Designing a minibinder against Bacteroides signal peptidase I

The target is signal peptidase I from Bacteroides: MGYIPNNKAEVRYVDNNILLRHISDSLKNGHKAVLRIKGESMYPFLRNTRDLVVLKTPCANELKPGAIFLFQWEGRYILHRLIKIKNGEYWMRGDHNRTYELVIAEDIIGIVEQVRRNGGESIINCRSLRWRVCSYCWMKSFPVHRWLLGLLNLYAGLYRNKKVK

The starting binder is: MTEYEFEFNGGKIKMSKESAMAFLRDIYAKLARQDGLEYSEEDIEASFEDLLAGRMSLFIDQDAGTLEVRFPKRQ

Predicted structure:
């Protein structure tokens, strides 16, 4: 009889390499994984709890700047965007972060191919031109886009009322 | 070879029962160390049933590098 799990609804924490190792094995067997976005930081492109991502094993030609990857970094699994590749190192950064995670190709577990939002009512193919252009513009506008988002939030009511012009 | 579809992180992944049990054993090994308790195979099989039914929830916390495991209440 499981005393601790059986006594109450319990939220427990273990290191995430347990689940992600098993996910990595499933991806290597040709399966896809659907994971909900969860964490403390908010992605403009991926929103906490409302977005699901479909992961697959990346092909070598898919390890390009702009795409979003699941990777290992310092014993953790992280889902961030590849910003650049330099001297065999892959520079990852969250869309809302200022800092980078540096990894090698062997640390990369999966690539996001599809985003499902609101229970699958809105499905975005990450190979679509719109997604790729938006992703590229966001990536290249760092850090300015954070300041622009701040300004837009400040003027949201006035700006929306004036955009008819 | 029978594969089961489970909810992980609010999404879905396919595993055989063998793979799912290995995954659950890894979780319970960590919990045993944290709790100073032993967990039986029966406890792990009950969790397999909970996982199938969606009563057990798993979430990846990208910022903390942790796996959040939510167990059901048992009355």
């Amino acid at each position: 009889m499981g005393y601790i799990p059986n006594n109450k609804a319990e939220v427990r924490y273990v290191d995430n390499n347990i689940l992600l190792r098993h996910i990595s094995d499933s991806l290597k067997n040709g399966h896809k994984a659907v994971l909900r976005i969860k964490g403390e930081s908010m992605y403009p492109f991926l929103r906490n709890t409302r977005d699901l991502v479909v992961l697959k094993t990346p092909c070598a030609n898919e390890l390009k700047p702009g795409a979003i990857f699941l990777f290992q970094w310092e014993g953790r699994y992280i889902l961030h965007r590849l910003i650049k590749i330099k001297n065999g190192e892959y520079w990852m950064r969250g869309d809302h972060n200022r800092t980078y995670e540096l990894v090698i190709a062997e640390d990369i577990i999966g690539i996001v191919e599809q985003v499902r939002r609101n229970g699958g009512e809105s499905i975005i193919n990450c190979r679509s031109l719109r997604w790729r252009v938006c992703s590229y513009c966001w990536m290249k506008s760092f850090p300015v886009h954070r300041w622009l988002l701040g300004l837009l939030n400040l003027y949201a009511g006035l700006y929306r009322n004036k955009k008819v012009k | 070879m029978t594969e089961y579809e489970f909810e992980f992180n609010g999404g879905k992944i396919k595993m055989s029962k063998e793979s799912a049990m290995a995954f659950l054993r890894d979780i319970y090994a960590k919990l045993a160390r944290q709790d100073g308790l032993e967990y039986s195979e029966e406890d792990i099989e009950a969790s397999f049933e909970d996982l199938l039914a969606g009563r057990m929830s798993l979430f990846i916390d990208q910022d903390a590098g942790t796996l959040e495991v939510r167990f059901p209440k048992r009355q």

All structures and binding outcomes described here come from computation, not measurement.

1. What does F23L, in the binder's first helix, do to binding? Predicted affinity stays about the same. Phe23 rests against Ile18, Leu19 and His22 on a target helix, and leucine reaches the same residues, so an aromatic ring seems dispensable here. The starting design remains the template, the best design so far, on which each step builds and against which it is judged.

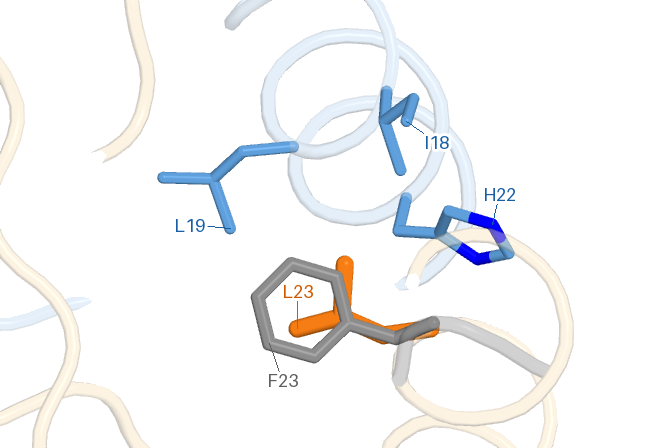
F23L beside the target's Ile18, Leu19 and His22, with the old side chain in gray, the new one in orange and target residues in blue. Dashes in these pictures mark polar contacts in a single prediction; the description keeps to bonds found in a majority of the models.

2. How does M15Q fare in the binder's second strand? It is predicted to weaken binding. Met15 lies against the target's His22, whereas the glutamine variant cannot be placed reliably on the target. A polar amide may be a poor substitute for methionine's greasy side chain, though there are no new contacts to check this against. Met15 stays.

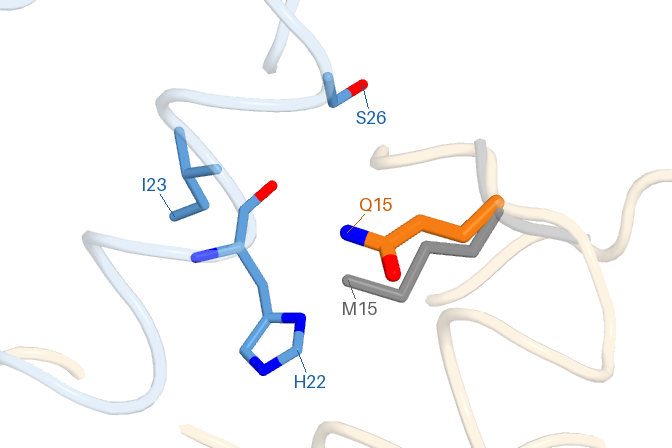
M15Q laid onto the earlier design's pose, near the target's His22, Ile23 and Ser26.

3. What if a binder loop and the first helix change together, in N9S/F23Q? Computed binding goes down, and the template is kept. Asn9 hydrogen-bonds to the backbone of the target's Arg36, and Phe23 covers the patch around the target's Ile18 and Leu19. The variant has no trustworthy bound structure. Shortening the loop side chain or putting a polar group on that patch could each do harm, and this step cannot separate them.

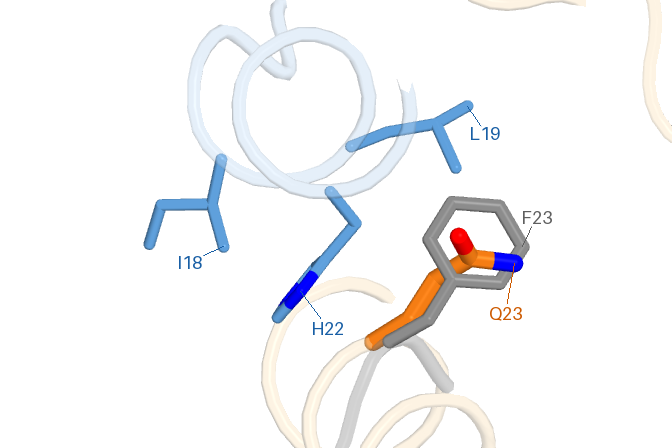
F23Q with the target's Ile18, Leu19 and His22.

4. What comes of K12H/K30Y, in the second strand and first helix? Predicted affinity increases greatly, and the pair enters the template. His12 keeps lysine's backbone hydrogen bond with the target's Val34 and adds packing against it. Tyr30 gives up lysine's salt bridge to the target's Asp15 but lies across Val14, Asp15 and Ile18. Rings may cover these surfaces better than flexible, charged chains, although neither mutation can be credited alone.

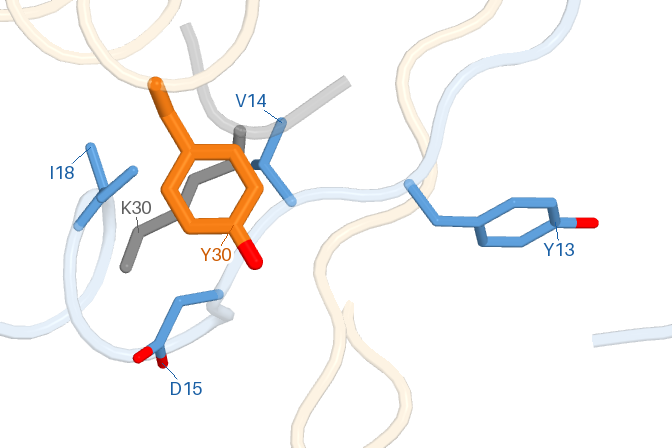
K30Y with the target's Tyr13, Val14, Asp15 and Ile18.

5. Does V69L, in the binder's fourth strand, make a difference? It is predicted to be harmless, without improving on the template. Leucine preserves valine's backbone hydrogen bond with the target's Arg12 and adds side-chain contact with Arg12 and Val14, while the binder's Arg70 loses touch with the target's Val11. These changes may offset each other, and Val69 is retained.

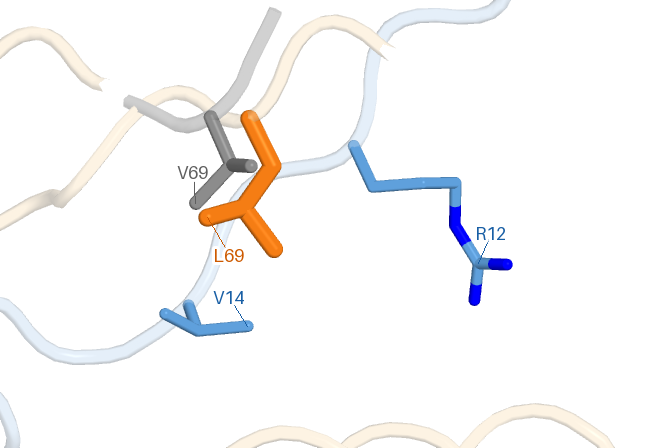
V69L with the target's Arg12 and Val14.

6. How does the first helix respond to F23V? Computed binding goes down, so Phe23 stays. Valine still meets the target's Leu19 and His22 but no longer reaches Ile18, and new contacts from the binder's Ile27, Leu58 and Phe59 do not make up the difference. Since leucine was tolerated, the site probably needs a hydrophobic side chain with enough length to span it.

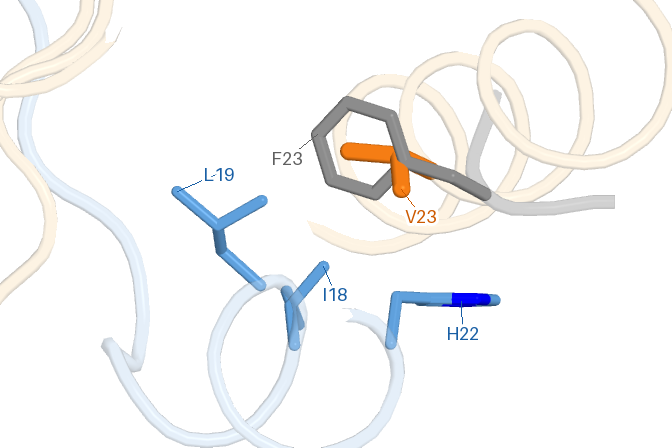
F23V with the target's Ile18, Leu19 and His22.

7. What happens with I60L, a swap of isomers in the third strand? It is predicted to strengthen binding and joins the template. Isoleucine touches the target's Leu19, and leucine touches Asn16 as well. Moving the branch farther from the backbone seems to give a better fit at the same size, even though the binder's Leu67 loses contact with Asn16 and its Gln34 loses a hydrogen bond to the target's Tyr13.

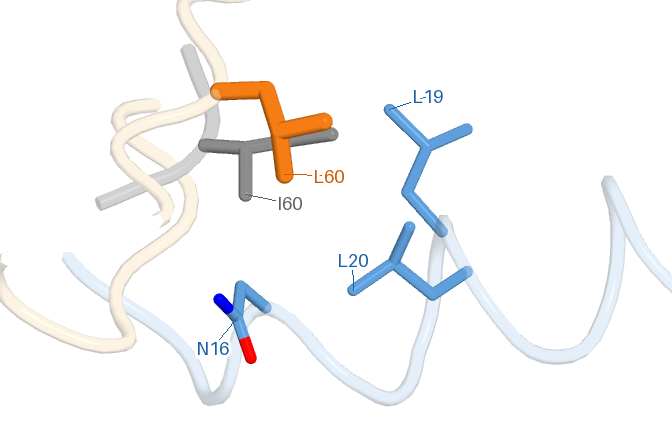
I60L with the target's Asn16, Leu19 and Leu20.

8. And Q62M, in the loop after that strand? Predicted affinity increases, and Met62 is carried forward. Glutamine only grazes the target's Asn16, Arg36 and Lys38, whereas methionine settles against Leu20, Tyr77 and Ile78, a largely hydrophobic group that probably suits its nonpolar chain. The binder's neighboring residues also engage: Leu60 now reaches Leu20, and the backbone of Asp61 hydrogen-bonds to Asn16.

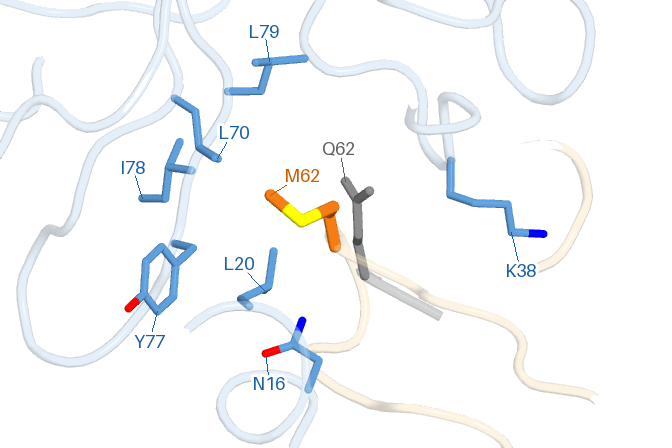
Q62M with the target's Asn16, Leu20, Lys38, Tyr77 and Ile78.

9. How does the third strand take L60W? The mutation is predicted to be harmful, and Leu60 remains. Tryptophan keeps leucine's contacts with the target's Asn16, Leu19 and Leu20 and adds Leu35. However, the binder's Asp61 loses its hydrogen bond to Asn16, and Met62 loses Tyr77 and Ile78. The large ring appears to win its extra contact by disturbing the adjacent loop.

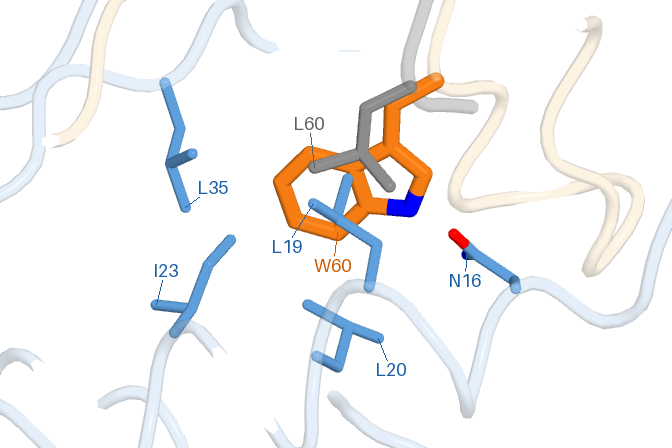
L60W with the target's Asn16, Leu19, Leu20, Ile23 and Leu35.

10. Does I27V, in the first helix, matter? Computed binding is essentially unchanged, as is the template. Isoleucine just brushes the target's Ile18, and valine just brushes Val14 and Ile18. With so little contact either way, the missing methyl group probably has little to contribute.

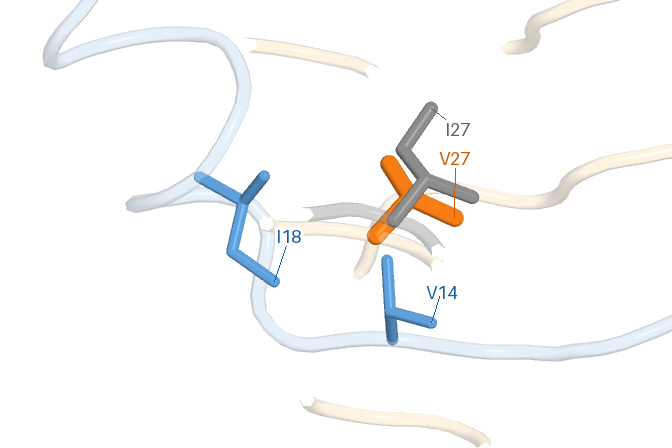
I27V with the target's Val14 and Ile18.

11. What follows from K14G, in the second strand? Predicted affinity decreases, so Lys14 is kept. The backbone hydrogen bond to the target's Ser26 survives, and the binder's Ile13 even gains contact with the target's Ala33, so the contacts do not explain the loss. One possibility is that glycine, being very flexible, makes the strand less stable.

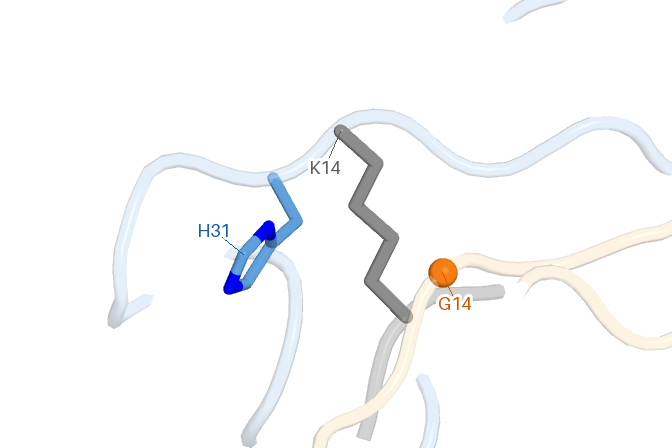
K14G near the target's His31.

12. What about V69D, in the fourth strand? It is predicted to weaken binding severely and is discarded. Val69 pairs through its backbone with the target's Arg12, but no dependable arrangement of the complex emerges with aspartate. Valine and leucine both serve here, which suggests that the position needs a nonpolar residue. Aspartate is also a poor strand former, and a nearby arginine is no guarantee of a useful salt bridge.

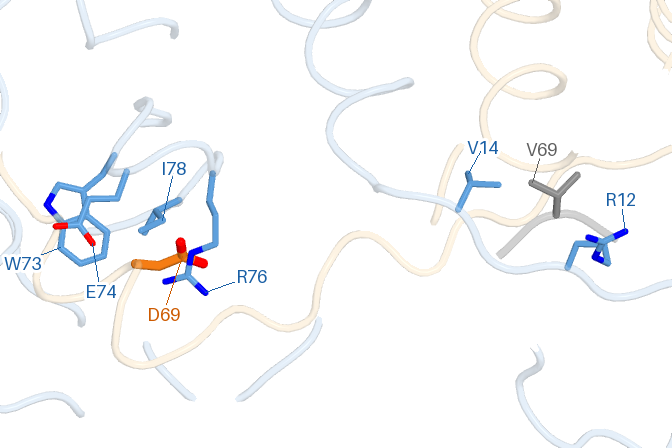
V69D laid onto the earlier design's pose, with target residues including Arg12, Val14, Arg76 and Ile78.

13. How does L67K, on the same strand, turn out? Computed binding goes down sharply, and Leu67 stays. Lysine keeps the backbone hydrogen bond with the target's Val14 and the contact with Asn16, but loses leucine's packing against Val14 and Leu19. The binder shifts, and its Phe8 comes away from the target's Leu19 and Leu35. A charge seems to be poorly accommodated in this hydrophobic cluster.

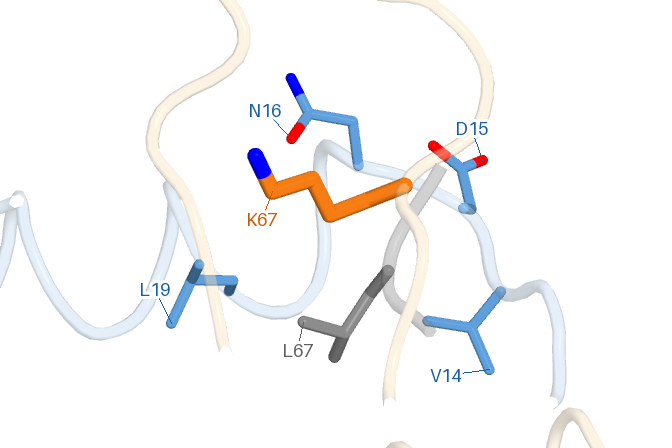
L67K with the target's Val14, Asp15, Asn16 and Leu19.

14. What does the charge reversal E68R do on that strand? It is predicted to be helpful and becomes part of the template. Arginine lies against the target's Val11 and Tyr13 as glutamate did, but without glutamate's hydrogen bond to Tyr13. Elsewhere, the binder's Asp63 gains contact with the target's Lys38, and its Phe71 with the target's Ile4. These may contribute, but the local contacts offer no clear explanation.

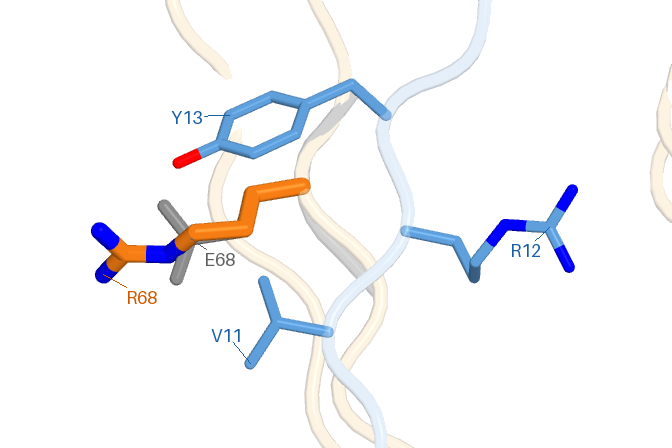
E68R with the target's Val11, Arg12 and Tyr13.

15. Where does F23S, in the first helix, leave the binder? Predicted affinity decreases steeply, and the template keeps Phe23. Serine touches only the target's His22, leaving both Ile18 and Leu19. The series suggests that hydrophobic coverage matters: leucine preserves it at no apparent cost, valine loses part of it, and small, polar serine loses the most.

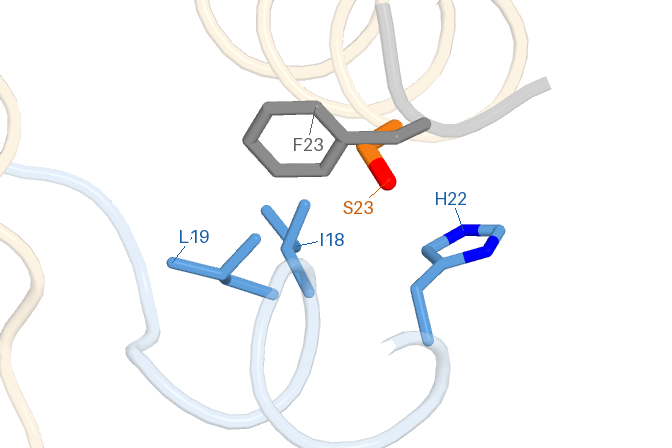
F23S with the target's Ile18, Leu19 and His22.

16. What is the effect of L60F, in the third strand? It is predicted to weaken binding and is not adopted. Like leucine, phenylalanine contacts the target's Asn16, Leu19 and Leu20. Yet the binder's Met62 loses Leu20, its Phe59 loses the target's Lys38, and its Phe8 loses the target's Ile23. As with tryptophan, the ring seems to crowd its neighbors.

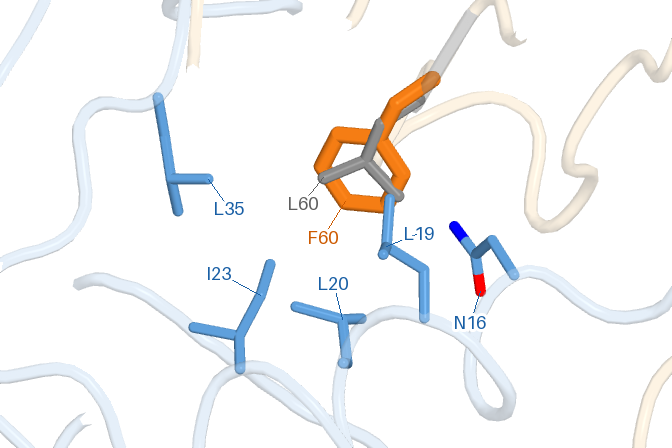
L60F with the target's Asn16, Leu19, Leu20, Ile23 and Leu35.

The best design overall carries K12H/K30Y/I60L/Q62M/E68R and is predicted to bind far more strongly than the starting binder: MTEYEFEFNGGHIKMSKESAMAFLRDIYAYLARQDGLEYSEEDIEASFEDLLAGRMSLFLDMDAGTLRVRFPKRQ

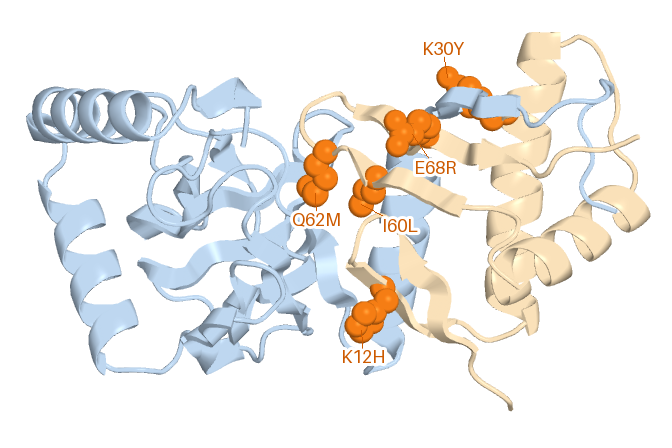
The final complex, with the target in pale blue, the binder in pale orange and side chains that differ from the start as orange spheres.

What, then, does this target want from a binder? The predictions favor backbone pairing on both sides of a hydrophobic cluster. The binder's Gly65, Leu67, Val69 and Phe71 run along the target from Asn16 to Glu10, while its His12 pairs with the target's Val34. Between them, the binder's Phe8, Phe23, Leu60 and Leu67 surround the target's Leu19, and Met62 extends the cluster to Leu20, Tyr77 and Ile78. Binder Asp26 and Asp35 form salt bridges with target Arg21 and Arg12, though neither was tested.

In the binder, the predictions favor phenylalanine or leucine at 23, leucine at 60 and 67, methionine at 15 and 62, valine or leucine at 69, arginine at 68, and His12 together with Tyr30. Position 27 accepts isoleucine or valine. They disfavor short side chains at 23, aromatic rings at 60, glycine at 14, glutamine at 15, lysine at 67 and aspartate at 69. Above all, they favor nonpolar side chains large enough to cover the target's hydrophobic surface without displacing their neighbors.